Reading a minibinder's interface with a DUF4360 protein

The binder covers a patch of strands and neighbouring loops on a DUF4360 domain-containing protein from Oligoflexales. Aromatic side chains lie among acidic and other polar ones on this surface, and the binder, 83 residues long, lays its first and third helices against it.

Target sequence: MKLLGTVASLLLASNLMAGVDVRFSGSCADQGDFDAQGADVEYFGLGLDLFGENKAECVITTTIPAKRGFTINVSDFKAEGFAQVEGSGFASMFVNHRFNGQTVRGVRDFTNKTGNLLVAQRAIGVSKCDSKVVLRTKLTTTARNADLFQDSAQSNTVRYKIRYVRCR

Starting binder: MSREERERRREIKKEEMQEIVEIVLKTKDEISKLKSDEDIDEFADRKFSFIKPDLSDEDYEAVRDVAFRYIKHKAERALKENQ

A model of the two together, with the target as the first chain:
Amino acid sequence: MKLLGTVASLLLASNLMAGVDVRFSGSCADQGDFDAQGADVEYFGLGLDLFGENKAECVITTTIPAKRGFTINVSDFKAEGFAQVEGSGFASMFVNHRFNGQTVRGVRDFTNKTGNLLVAQRAIGVSKCDSKVVLRTKLTTTARNADLFQDSAQSNTVRYKIRYVRCR
Amino acid sequence: MSREERERRREIKKEEMQEIVEIVLKTKDEISKLKSDEDIDEFADRKFSFIKPDLSDEDYEAVRDVAFRYIKHKAERALKENQ
């Protein structure tokens, strides 16, 4: 992309996500990154694996620029993990968002046996017309007598959709 | 992170992750005797080399990196439990 000569055409296709600013703190401060393509935003490098630790927490602040005549719909959030649980141990993943300062109800998945974890939220928020979005997402992994693979597995993504929707 | 850095940072597939977990659980006693990073690396290569023909060099390296981290964790935990 960066080395291609046809910037205008590529910017139109990828510019649906142009100007998205993302800041990472907590477990993801050093290695956190994102990819925004089309309507999809995905995060990685979040530092949420637990191999002997009991807790990790990543805070992601995403600013989505306003577009005149449009609202911004943030939806279809998904965070995935896998836990190997020993004995009476457990693992969990919890996601909490603030959408333009408003708390979105938190979602958790919990397991006391070996298996997959999935946190999914179909609706996160819709902005007012002509307004930007500041989305603050906090992801918390916890474990006791368990190991949690989050960052290291290709199928264990953290993603959601952004759509610009014309105001009525 | 650049696209090149993200592509170098290979994530493993779910099936490969499950294989790592199964092998580590099956070989817990052997892992408890590993003393150094070099021993852990050699162990991981020995136990996972069977999947190498099915993977690119980069994908195999990703499996080996995750396996190394997980085995090292288990070896260190076994050392603490024996003290």

All structures and outcomes here are computed, with each effect judged from how a predictive model rates the interface, and nothing is measured. Each step alters the parent, meaning the best design so far, and is compared with it. Changes are always made in the binder.

What is the verdict on K to M at position 14? Neutral, by prediction. The binder's K14, in the first helix, only grazes the target's N116. M14 rests against the target's F82 and G115, the binder settles a little differently, and its R10 gains a salt bridge to the target's E42. These new contacts bring no net gain, and the parent stays.

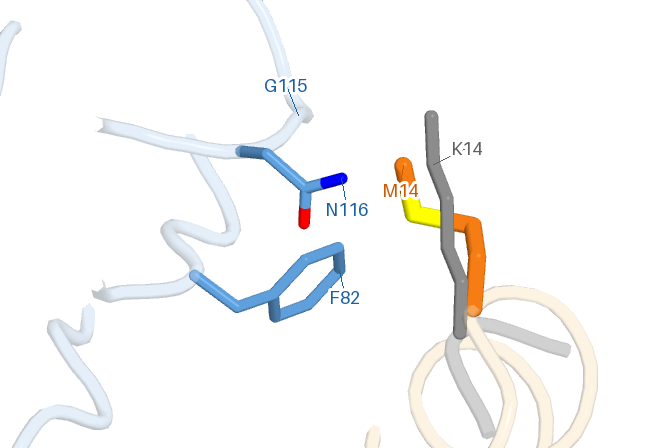
K to M at position 14 near the target's F82, G115 and N116, with the old binder overlaid on the new pose, the old side chain gray, the new one orange and target residues blue. The close-ups each come from a single predicted structure, whose polar contacts are dashed; only those that persist from model to model count as bonds in the text.

Does R to W at position 6 tend to improve or spoil predicted binding? It seems to do neither. The binder's R6, early in the first helix, lies against the target's F44. W6 keeps that contact and also reaches the target's E42. In this arrangement a broad ring apparently serves as well as the long arginine side chain, and the change is not kept.

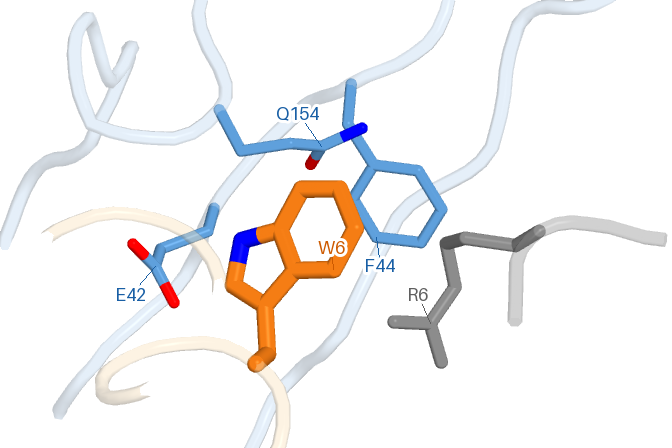
R to W at position 6 beside the target's E42, F44 and Q154, with the old binder overlaid on the new pose.

Would M to L at position 17, together with R to F at position 77, make a stronger or a weaker candidate? Neither; the prediction is about equivalent. In the first helix, L17 keeps the methionine's contacts with the target's F82 and F149 and adds A153. In the third, F77 gives up the arginine's salt bridge to the target's E86 and finds no lasting partner. The binder's K14 also comes to touch the target's S155. Gains may offset a loss, or each may matter little. The parent stays.

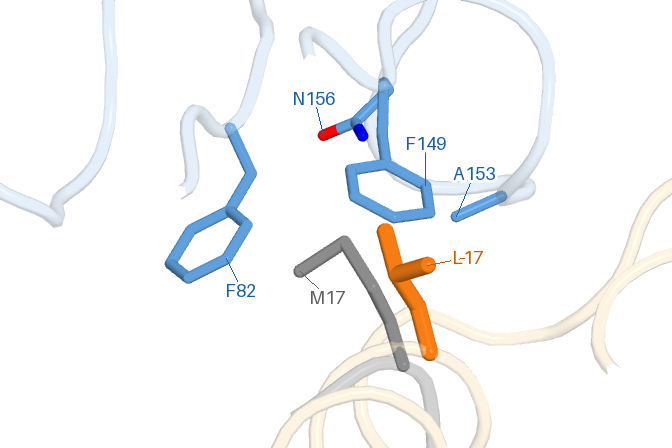
M to L at position 17 among the target's F82, F149, A153 and N156.

If the binder carried K to H at position 14, would its predicted binding get stronger? No, it would stay about the same. H14 merely brushes the target's N116, as the lysine does. Elsewhere the binder's V21 meets the target's F82, and its Y70 forms a hydrogen bond to the target's Q84, without a clear benefit. Position 14 seems to contribute little in this pose, and the lysine stays.

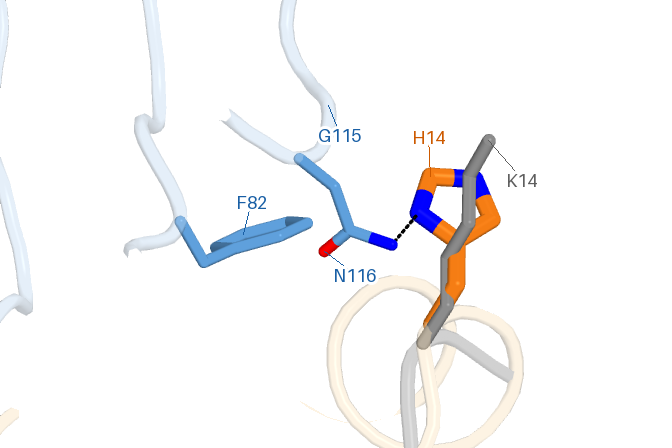
K to H at position 14 near the target's F82, G115 and N116, with the old binder overlaid on the new pose.

How does Y to R at position 70 fare? It is predicted to be detrimental. The binder's Y70, in the third helix, nestles against the target's F51, D147 and F149 and forms a hydrogen bond to D147. With R70, the binder cannot be placed reliably. Arginine could in principle pair with an aspartate, but it probably cannot replace a ring fitted between aromatic neighbours. The tyrosine stays.

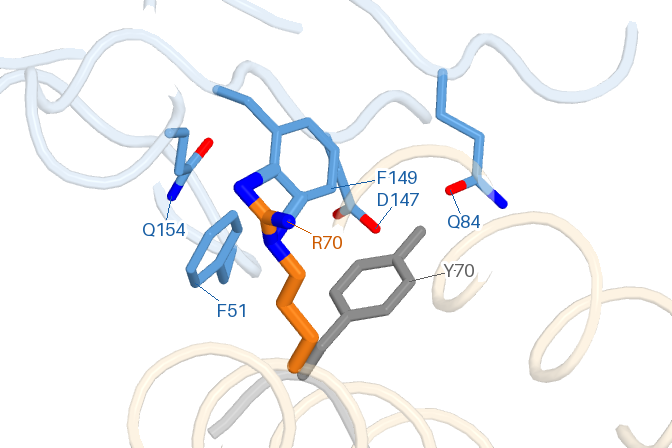
Y to R at position 70, shown with the target's F51, Q84, D147 and F149.

Do Y to T at position 70 and K to N at position 74 together help or harm predicted binding? They tend to harm it. Threonine is much shorter than the tyrosine it replaces, and asparagine lacks the charge with which the binder's K74 forms salt bridges to the target's E86 and D147. The variant's placement is too uncertain for new contacts to be read. Either loss could be responsible, and both changes are dropped.

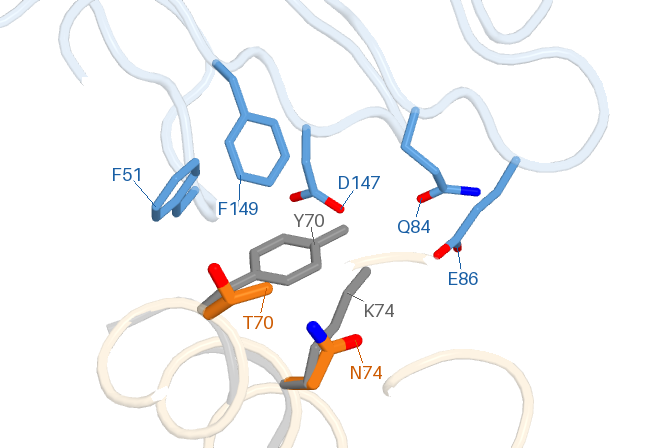
Y to T at position 70 and K to N at position 74 near the target's F51, E86, D147 and F149, with the variant overlaid on the parent's pose.

Would V to T at position 66 give a stronger or a weaker candidate? Stronger, the prediction suggests. This third-helix position touches the target's F149 and S152 both before and after. Threonine has nearly the shape of valine but carries a hydroxyl, which may suit the border between a ring and a polar loop. The binder also repositions, bringing its R10 against the target's R159 and its V21 against F82, so the benefit may arise away from the change itself. This variant becomes the parent.

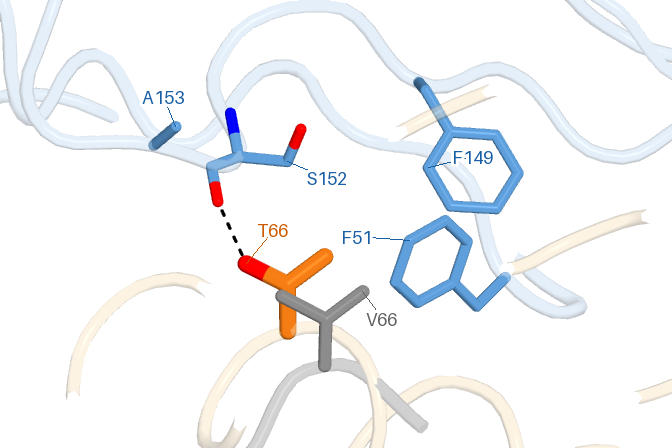
V to T at position 66 beside the target's F51, F149, S152 and A153.

With R to E at both positions 3 and 6, would the binder be expected to hold more tightly? No, its predicted binding would weaken greatly. In the new parent, the binder's R6 has a hydrogen bond to the target's Q37 and a salt bridge to E42, while its R3 sits near the like-charged K161. Neither glutamate keeps a stable contact. The binder moves, and the contacts its R10 and V21 have just gained disappear. Negative charge near an acidic strand is a plausible cause, though the two changes cannot be separated. Both are dropped.

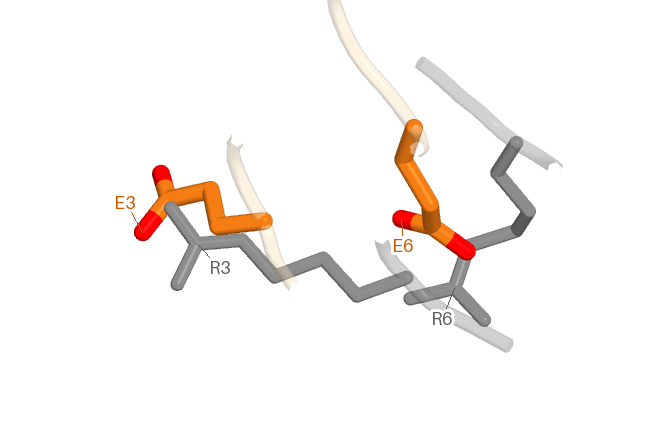
R to E at positions 3 and 6, with the old binder overlaid on the new pose and no target residue near enough to draw.

What is the verdict on Y to R at position 70, now that the parent carries T66? Strongly detrimental, by prediction. The tyrosine still lies against the target's F51, D147 and F149, with its hydrogen bond to D147, and arginine again leaves the binding arrangement unresolved. The same response in two backgrounds supports a need for the ring here. The parent stays.

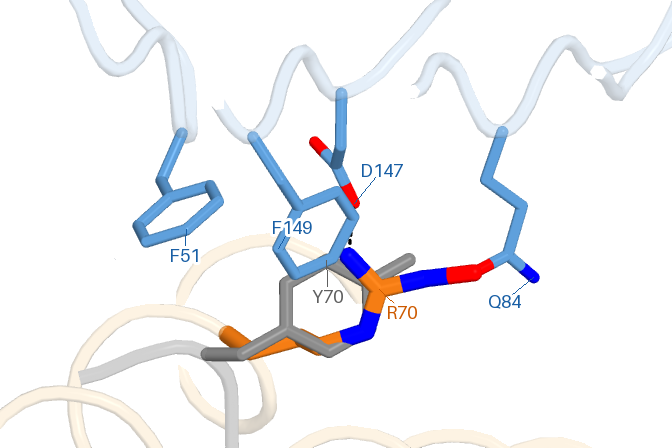
Y to R at position 70 in the T66 background, shown with the target's F51, Q84, D147 and F149.

Do K to R at position 14 and M to Q at position 17 improve or spoil modelled binding? Together they seem to do neither. In this parent the binder's K14 forms a salt bridge to the target's E80. R14 preserves it, while approaching the positive R159 of the target. Q17 touches the target's F149 just as methionine does. The pair retains the existing interactions, which may explain the even result, and is not carried forward.

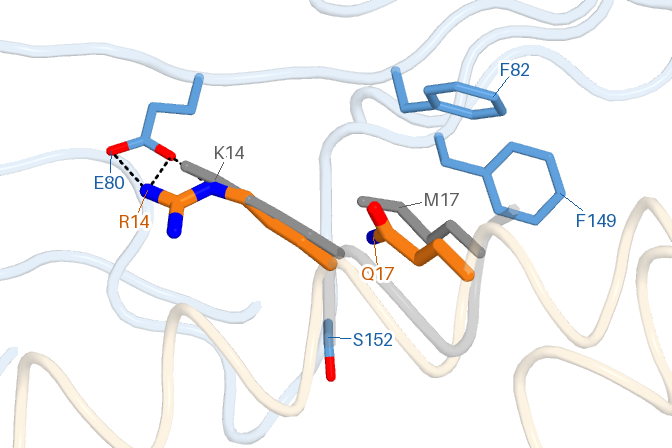
K to R at position 14 and M to Q at position 17 near the target's E80, F82, F149 and S152.

Is K to L at position 14 likely to make a stronger or a weaker candidate? Weaker, in the prediction. Leucine cannot form the salt bridge to the target's E80, and it only skims E80, F82 and N116. Methionine and histidine are tolerated here in the starting design, where that bridge is absent, so the charge seems to matter once it has a partner. The lysine stays.

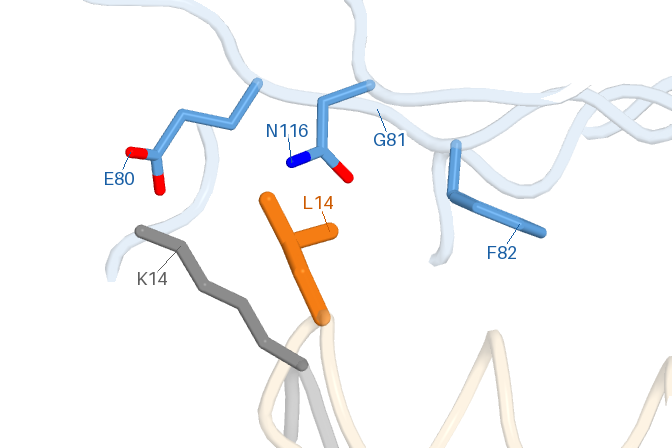
K to L at position 14 beside the target's E80, G81, F82 and N116.

If the binder carried I to Y at position 20 and R to Y at position 77, would predicted binding get stronger? No, it would become much weaker. The binder's I20, in the first helix, is only just in reach of the target's F149, and its R77 pairs with E86. With both tyrosines, no trustworthy arrangement emerges. Since an aromatic residue at 77 is tolerated in an earlier pair, crowding at 20 is a possibility, but no variant tests it alone. Neither change is kept.

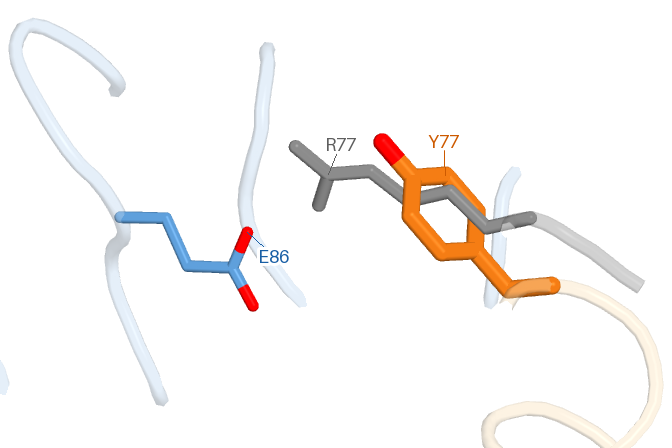
R to Y at position 77, shown with the target's E86.

How does M to Y at position 17 fare? It is predicted to be neutral. The methionine touches the target's F149, and tyrosine touches both F149 and F82. With leucine and glutamine also tolerated in paired changes, this position appears to accept varied side chains that reach F149. The parent stays.

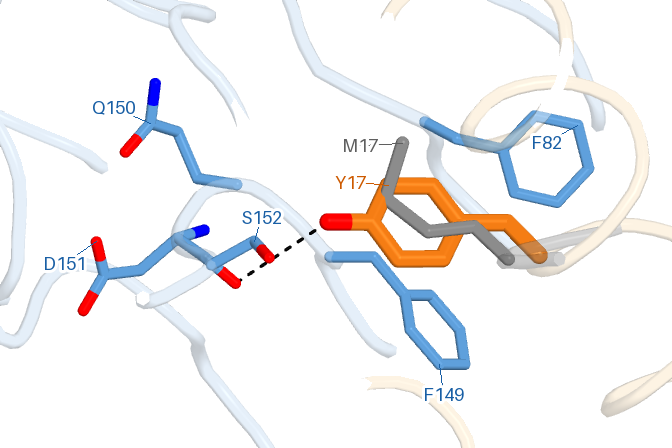
M to Y at position 17 near the target's F82, F149 and S152.

Does A to R at position 62 tend to help or harm predicted binding? It tends to harm it. The binder's A62, in the third helix, sits lightly against the target's loop at A153 and Q154. R62 establishes no persistent contact. A long, charged side chain may fit poorly so close to this loop, though the contacts alone do not settle the cause. The alanine stays.

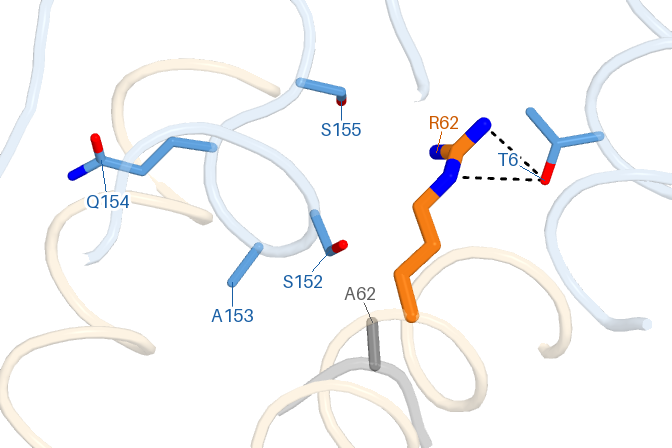
A to R at position 62 beside the target's S152, A153, Q154 and S155.

Would R to I at position 6 be a stronger or a weaker candidate? Weaker, as modelled. Isoleucine loses the hydrogen bond to the target's Q37 and the salt bridge to E42 and replaces them with nothing stable. The binder's R3 also ends up near the like-charged R159 of the target. Tryptophan is tolerated here in the starting design, where R6 only leans on F44, so the cost probably reflects the polar contacts acquired since. The arginine stays.

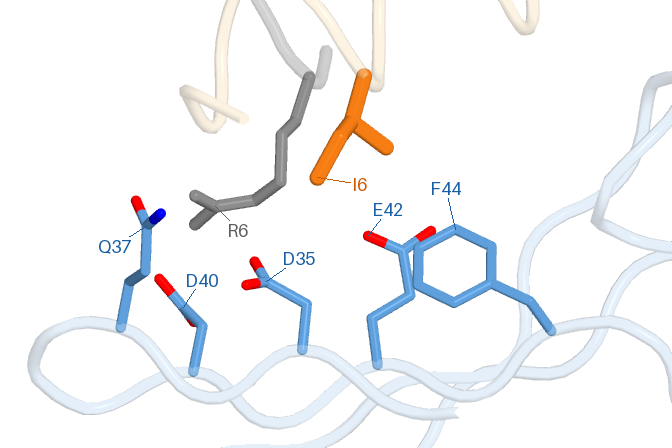
R to I at position 6, shown with the target's Q37, D40, E42 and F44.

With M to P at position 1 and R to K at position 77, would binding be expected to get stronger? Yes, the prediction is much stronger. At the binder's tip, the backbone hydrogen bond from M1 to the target's Q37 gives way to a glancing touch from P1. K77 keeps the salt bridge to the target's E86, and the binder's L25 gains contact with the target's Q84. These small differences do not explain so large a gain, and neither change can claim it alone. Both are kept.

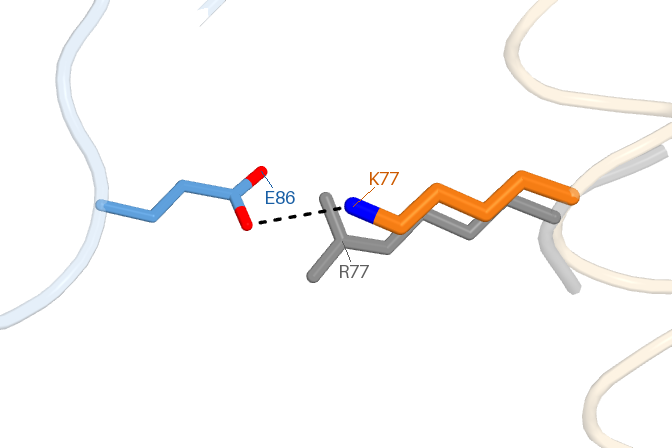
R to K at position 77 beside the target's E86.

This variant is the best design overall. It differs from the start by M to P at position 1, V to T at position 66 and R to K at position 77, and its predicted interface is confident and rated far above the starting one.

Final binder: PSREERERRREIKKEEMQEIVEIVLKTKDEISKLKSDEDIDEFADRKFSFIKPDLSDEDYEAVRDTAFRYIKHKAEKALKENQ

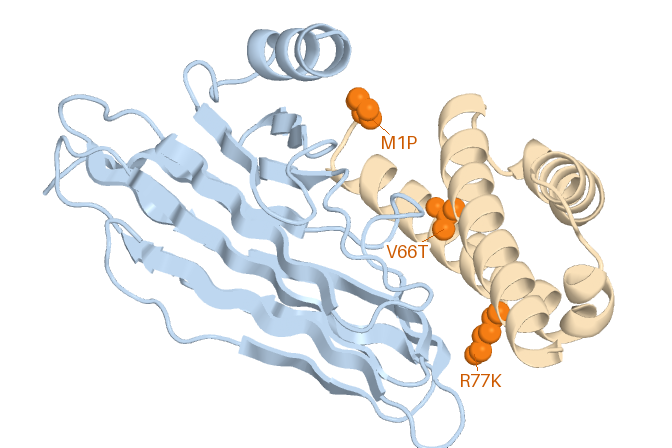
The whole final complex, with the target pale blue, the binder pale orange and the side chains that differ from the start as orange spheres.

For this target, the predictions favor a close fit over the aromatic patch, with positive charges on either side. The binder's Y70 appears central, offering a ring to the target's F51 and F149 and a hydrogen bond to D147. The binder's H73 supports it at F51 and D147, while M17, V21 and T66 gather around F149. Threonine is preferred to valine at 66, and position 17 is permissive. Q18, V21 and L25 of the binder extend the cover over the target's F82 and Q84.

Around that patch, the binder's R3 and R6 pair with the target's D40 in the final model, R10 with E42, K14 with E80, R69 with D49, K74 with E86 and D147, and K77 with E86. Not all of these are tested singly, but the evidence for positive side chains is clearest at 6 and 14. The predictions argue against replacing Y70, putting aliphatic residues at 6 or 14 once their salt bridges have formed, introducing arginine at 62, and combining glutamates at 3 and 6 or tyrosines at 20 and 77.